Nanobody substitutions against cytidylate kinase

The target is cytidylate kinase from Bacillota: MSKKVITIAREYGSGGRLIAQKVAEKLGIVYYDNEVIDLAAKEMGFDVDVIRKVSEEKSSGFMYSLSSSAFTLPLNDQVYTMQSKIIRHLASYDACIIVSGCADYILEDFDNVLKVFIHAPLESRIRRVKEDYKENHSDLKKYVVKKDKTRSNYYNYYTTKKWGRLKNFDLTINSDLGINEAADIISKLYLEGKF

The starting binder is a nanobody (VHH) of 118 residues: ELQLVESGGGLVQAGGSLTVSCAASGFRIIQYNMGWSRQAPGKERELVAYISFLGNTKYEDTVKGRFTISRDNAKNTLYLQMNSLKPEDTAMYYCARLPLRPRGEDYWGQGTQVTVSG

The two are predicted to dock like this:
Amino acid sequence: MSKKVITIAREYGSGGRLIAQKVAEKLGIVYYDNEVIDLAAKEMGFDVDVIRKVSEEKSSGFMYSLSSSAFTLPLNDQVYTMQSKIIRHLASYDACIIVSGCADYILEDFDNVLKVFIHAPLESRIRRVKEDYKENHSDLKKYVVKKDKTRSNYYNYYTTKKWGRLKNFDLTINSDLGINEAADIISKLYLEGKF
Amino acid sequence: ELQLVESGGGLVQAGGSLTVSCAASGFRIIQYNMGWSRQAPGKERELVAYISFLGNTKYEDTVKGRFTISRDNAKNTLYLQMNSLKPEDTAMYYCARLPLRPRGEDYWGQGTQVTVSG
């Protein structure tokens, strides 16, 4: 039996994790998100808080900066390398769903990977963050846009591709169609699609 | 359907060895944190051996060096090899699927009795 993997990248507040959960239930397979990836990194000896800060930090000018006594890779490069190892390990063992922003690129050389991007109108994403995630920020629109900018900068830097571009993915879905409906489409392609 | 079925329990003399096994179905053990818990009469259930989804192991202090947790991913089976058994090890031993996330659920089997005499 072919070991198939789904990668889910998404705009902040689009409900990509919710869709992944529904797909996992429908298919009877496990999903891994950044929380599980961070826990794996901690088990391997990386500081979880540092990993979280680096992957969320906004920077168009992300720069290598170490003291004169260091011969190691920049901290951000170390985080990316570790996440890449974990994602490749998880994808190599058995069917799973990986909810992580660079997984489409990290698994580009793998066979049988369905690459999905979840998006939604900004207003819908703001509403989900406020009402469903219950986040309270002084300027919620600016916060959501900043989260996407951080994701875009990280993706563009490490993949040398453009974040959210249609050609990076096998499937792009507007989650305003419905969480269950998006999960049904993804599940059908997983079972019956060519990818 | 998710199932965990323990076997291999029994009566053994102090100082002896025993291996218990757990056949899993409905999920892949390699993709989850797994463990063995035990419960002696009148005592609380305690986790004695743990293997993470990355394959790293941890043991409760009183069994460290005597017990070994392992998995056979091809057979989807978890094992606990118990050496140098003591009367204090007498308990019902349960196979557990442990959550990947802090708020996840545990799943346990029916257990297999290990009784150490002497």

The site spans two stretches of the target, V30 to M44 and K85 to C96. Its helices offer nonpolar side chains, including V36, A40, M44, I86 and L90, alongside the acidic E35 and E43. Its loops offer tyrosines, accessible backbone and two more acids, D33 and D94. The starting nanobody meets this surface with all three binding loops, CDR1 to CDR3. Residues are numbered sequentially along each chain, without an antibody numbering scheme.

All structures here are computer models, and every effect on binding is predicted from them, not measured. Each design makes one substitution in the parent, the best design up to that point.

1. What does R101->N do in the binder's CDR3? The design ranks worse than the parent. R101 forms a salt bridge with target D33, hydrogen bonds to the backbone of target Y31 and rests against Y31, E35 and V36. The shorter, neutral asparagine only grazes E35 and V36, and some CDR1 and CDR2 contacts disappear too. Arginine's reach and charge seem to outweigh the cost of lying near the target's positive R17, and R101 stays.

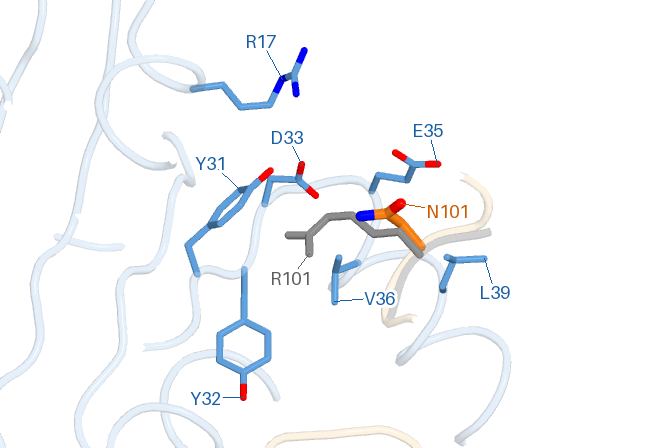
R101->N, with the old side chain in gray, the new one in orange and target residues, including R17, Y31, D33 and V36, in blue. Only one of the repeated predictions is pictured each time, with dashes for its possible hydrogen bonds; only those that persist from model to model count as bonds in the text.

2. How does Q31->H fare in CDR1? It ranks far worse. The parent's glutamine lies against target V30 and D94 and hydrogen bonds to the backbone of D94 and A95, while its own backbone bonds to target Y32. The histidine design cannot be placed reliably on the target, so its contacts are unknown. A rigid ring may be unable to reproduce the bonds of the flexible amide.

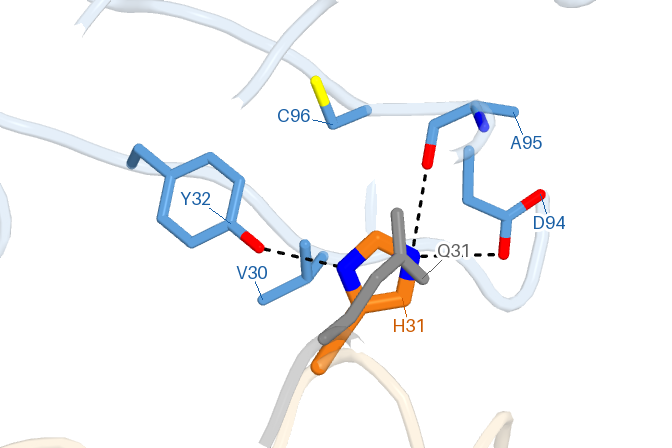
Q31->H beside target V30, Y32, D94, A95 and C96.

3. What follows from R101->F in CDR3? The modelled interface deteriorates sharply, leaving no dependable binding arrangement to inspect. Phenylalanine has neither a charge to pair with target D33 nor a side-chain donor for the backbone of target Y31, which plausibly contributes to the loss.

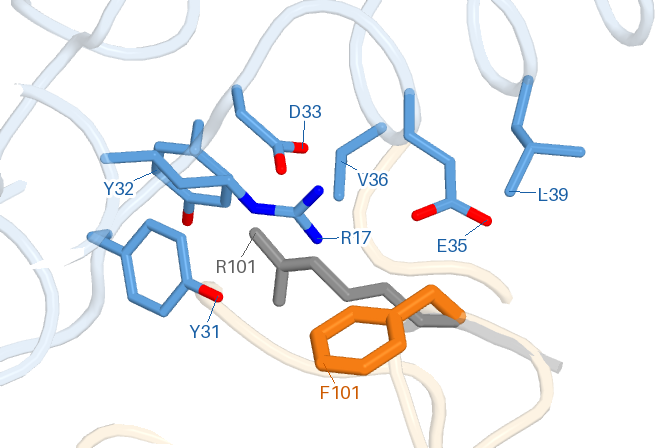
R101->F laid onto the earlier design's pose, near target Y31, D33, E35 and V36.

4. What is the effect of F53->W in CDR2? This design ranks far worse than the parent. F53 sits on a nonpolar patch formed by target V36, A40 and L90. With tryptophan, the model settles on no convincing complex. The larger double ring may not fit the patch, though there are no new contacts to confirm this.

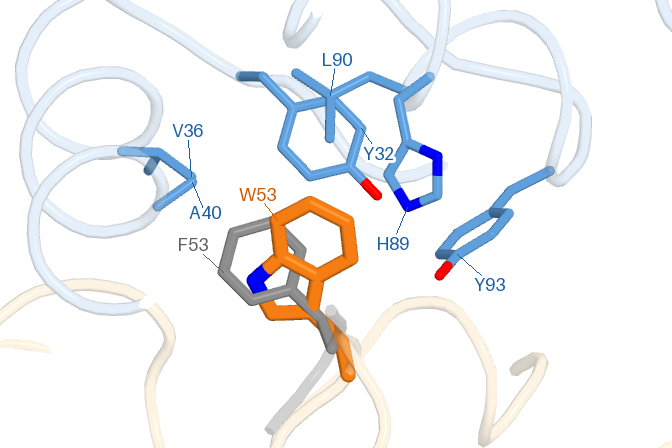
F53->W among target Y32, V36, A40, H89, L90 and Y93.

5. How does N56->V change things in CDR2? The modelled interface improves, and this design becomes the parent. Asparagine both touches and hydrogen bonds to target E43, whereas valine only touches it. Binder S52 also loses its bond to E43, and binder R101 its contact with target E35. These losses do not explain the gain, but an exposed hydrogen bond competes with water and may be worth little, and valine may suit a position near target M44.

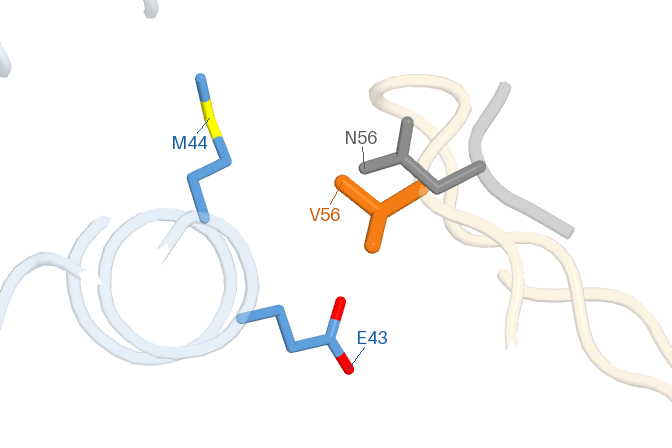
N56->V next to target E43 and M44.

6. With V56 in place, what does R101->D do? The design ranks far worse. Arginine's salt bridge to target D33 and hydrogen bonds to target Y31 vanish, and aspartate makes only glancing contact with V36. Binder R103 also ends up near the like-charged target R17. A short acid is probably a poor match for a surface already bearing D33 and E35.

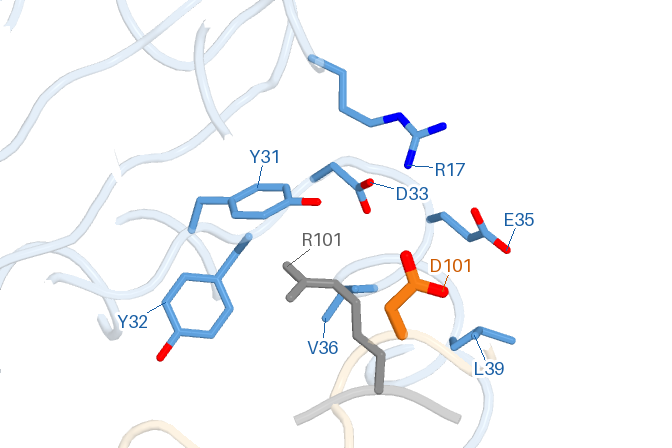
R101->D with target R17, Y31, D33, E35 and V36.

7. And R101->Y at the same position? It ranks worse than the parent. Like arginine, tyrosine leans on target Y31 and V36 and hydrogen bonds to the Y31 backbone. It also touches target D33 and bonds to its backbone, but the salt bridge is gone, as is the contact between binder P102 and target L39. Neutral hydrogen bonds apparently do not replace all that arginine supplies.

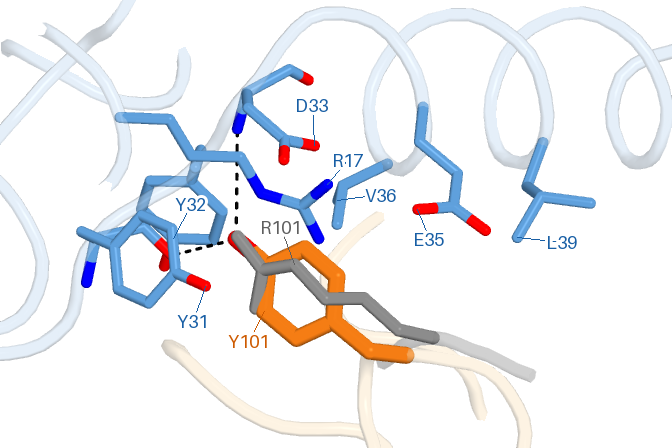
R101->Y near target Y31, D33, V36 and L39.

8. Where does F53->S leave the design? It ranks far worse, with no trustworthy placement on the target. In the parent, this CDR2 ring contacts target Y32, V36, A40 and L90, a surface that a small polar serine could hardly cover. Taken with the tryptophan result, this suggests a need for a nonpolar group close to phenylalanine in size.

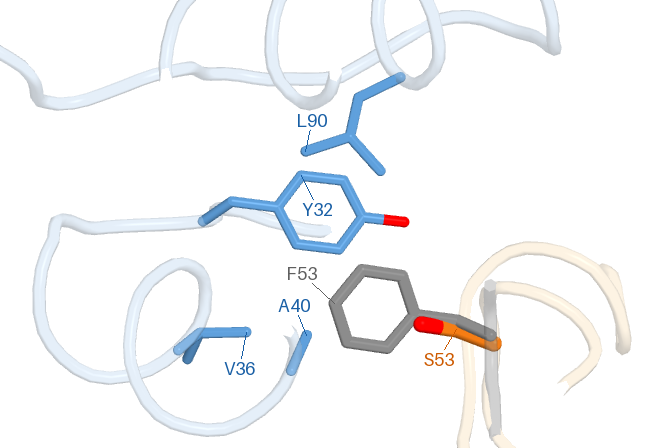
F53->S laid onto the earlier design's pose, with target Y32, V36, A40 and L90.

9. What comes of K58->I in CDR2? The modelled interface deteriorates. Lysine only brushes target E43, and isoleucine makes no consistent contact with the target, although binder V56 gains one with target M44. The contacts do not account for the decline. One possibility is the loss of a longer-range attraction between lysine and this acidic site.

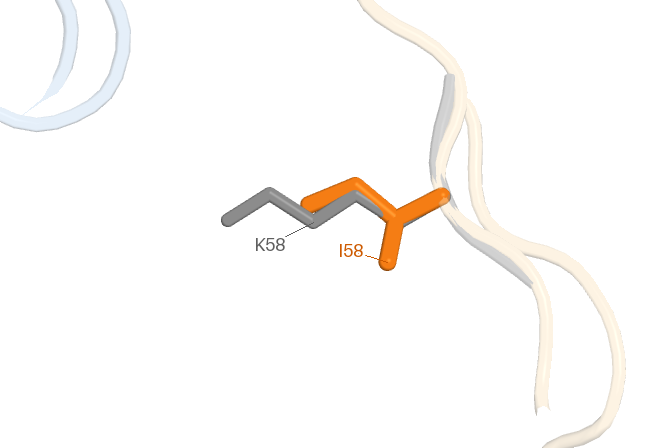
K58->I with the old binder laid onto the new pose and no target residue close enough to be drawn.

10. How does Q31->K compare with the parent? It ranks worse. Lysine keeps this CDR1 position's contacts with target V30 and D94 and its backbone bond to target Y32, and now lies against Y32 as well. Its hydrogen bonds go to the target backbone at L90 and D94, whereas this parent's glutamine bonds at A95. Binder V56 also loses touch with target E43. The exact placement of the bonds may matter more than simply having them.

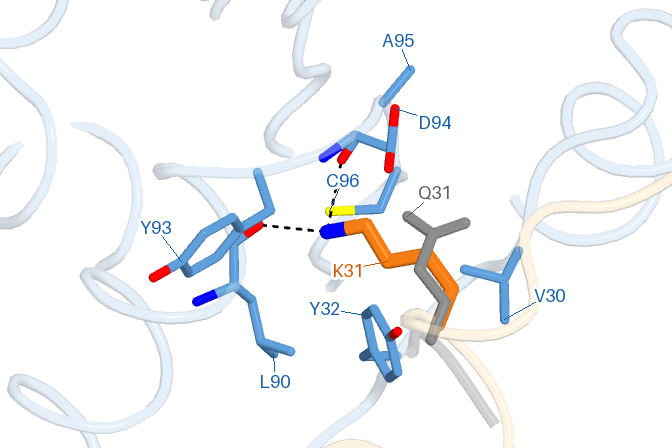
Q31->K among target V30, Y32, L90, D94 and A95.

11. What happens with L100->P in CDR3? The modelled interface deteriorates greatly. Leucine nestles against target Y32 and V36, while the proline design yields no reliable complex. Proline has less reach and constrains the backbone, so it may both remove that packing and disturb the neighbouring binder R101.

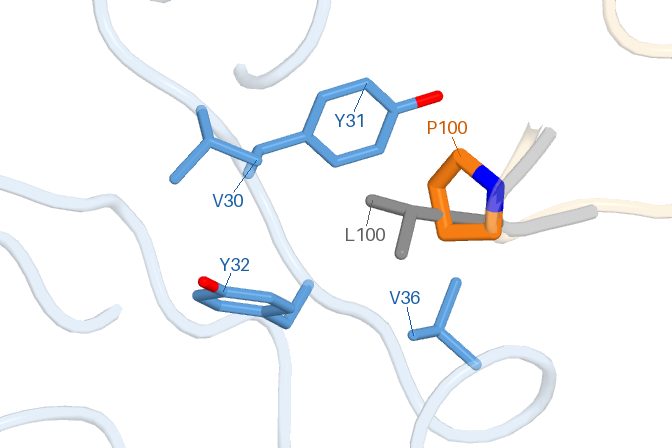
L100->P beside target V30, Y31, Y32 and V36.

12. What does L54->M do in CDR2? The design ranks better and becomes the parent, carrying both M54 and V56. Methionine keeps leucine's contacts with target M44, I86 and H89 but gives up A40. Nearby, binder F53 gains a backbone hydrogen bond to target H89 while losing contact with target Y32, and binder V56 reaches target M44. The flexible, unbranched side chain may let the loop settle more comfortably against the helices.

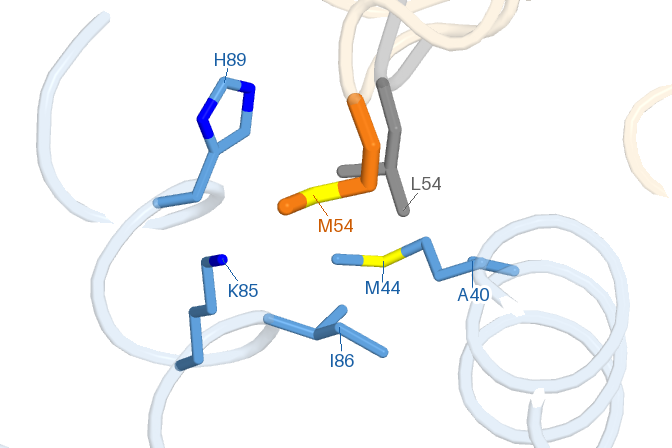
L54->M with target A40, M44, K85, I86 and H89.

13. And M54->F at that position? This design ranks far worse, so M54 stays. Phenylalanine keeps the contacts with target M44, I86 and H89 and adds K85. Binder F53 gains contact with target I86, while binder V56 loses target M44. These changes do not readily explain so large a drop, though a rigid ring may fit less comfortably here than either aliphatic chain.

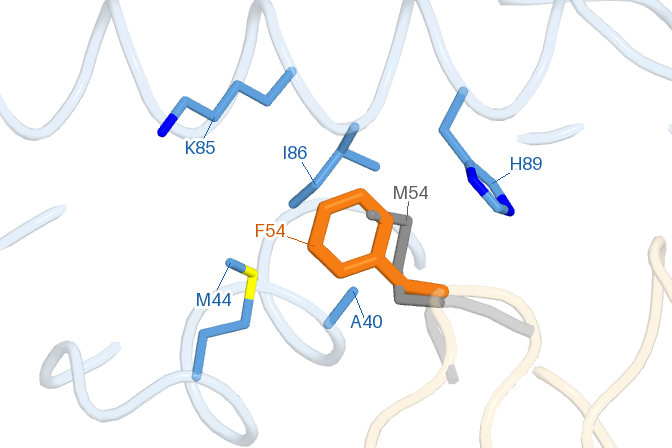
M54->F with target A40, M44, K85, I86 and H89.

14. How does R101->M fare in CDR3? The modelled interface deteriorates severely. Methionine lies against target E35, V36 and L39, but lacks arginine's salt bridge to D33 and its packing and backbone bond at Y31. A long, flexible chain appears insufficient without the charged tip, although the contacts leave unclear why this costs more than asparagine does in the starting design.

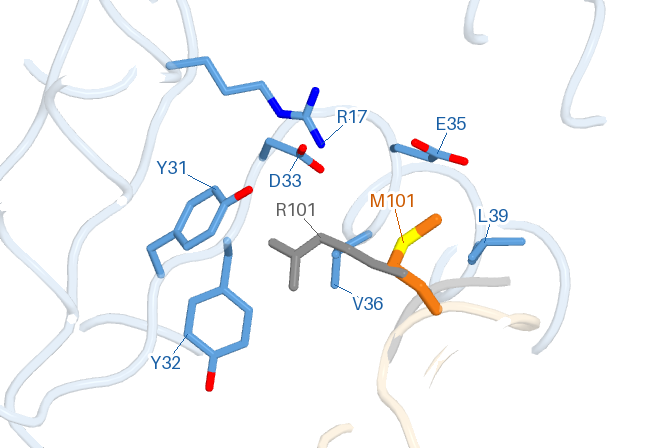
R101->M near target Y31, D33, E35, V36 and L39.

15. What results from Q31->F in CDR1? It ranks far worse than the parent. The ring keeps the contacts with target V30 and D94 and spreads onto target Y32, L90, Y93 and C96. The backbone bond to Y32 survives, but glutamine's bonds to the backbone of D94 and A95 do not. Binder R28, F53 and L100 also lose interactions with target D94, H89 and Y32, respectively. The extra packing seems a poor trade for well-placed hydrogen bonds and undisturbed neighbours.

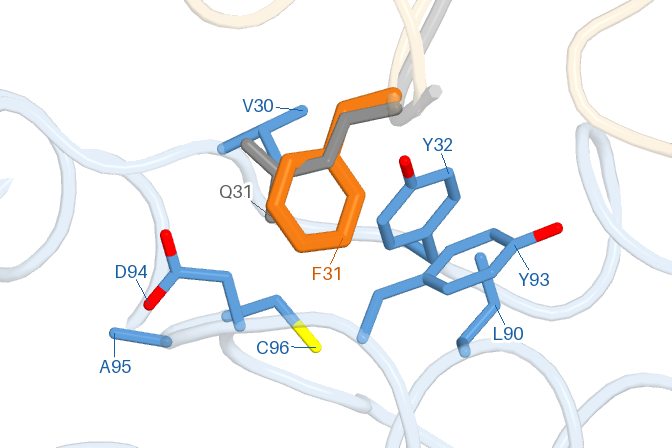
Q31->F among target V30, Y32, L90, Y93, D94, A95 and C96.

The best design overall carries N56->V and L54->M. It ranks far better than the starting nanobody, and its interface is predicted with confidence.

Its sequence is: ELQLVESGGGLVQAGGSLTVSCAASGFRIIQYNMGWSRQAPGKERELVAYISFMGVTKYEDTVKGRFTISRDNAKNTLYLQMNSLKPEDTAMYYCARLPLRPRGEDYWGQGTQVTVSG

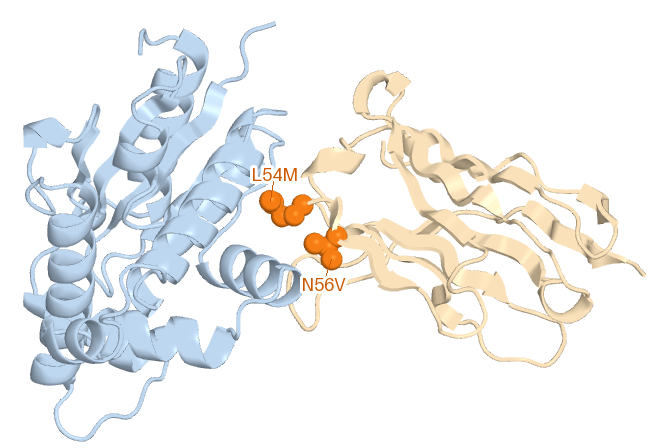
The whole final complex, with the target in pale blue, the binder in pale orange and the side chains that differ from the start as orange spheres.

Against the target's loops, the predictions favor specific polar side chains. Binder position 31 does best with glutamine, which bonds to the backbone of target D94 and A95. Position 101 does best with arginine, which pairs with target D33 and bonds to the Y31 backbone. The final model also has binder R28 paired with target D94, I30 on target Y93, Y32 on target V30 and Y50 bonded to target E43, though no substitution tests these.

Against the helices, the predictions favor nonpolar binder side chains of suitable shape: phenylalanine at 53 for target V36, A40 and L90, methionine at 54 for target M44, I86 and H89, valine at 56 beside target E43 and M44, and leucine at 100 for target V36 and nearby Y32. They also favor keeping binder K58 despite its faint contact. The changes they disfavor are removing or reversing the charge at 101, a ring or lysine at 31, tryptophan or serine at 53, phenylalanine at 54 and proline at 100. Touching more of this target does not by itself improve predicted binding.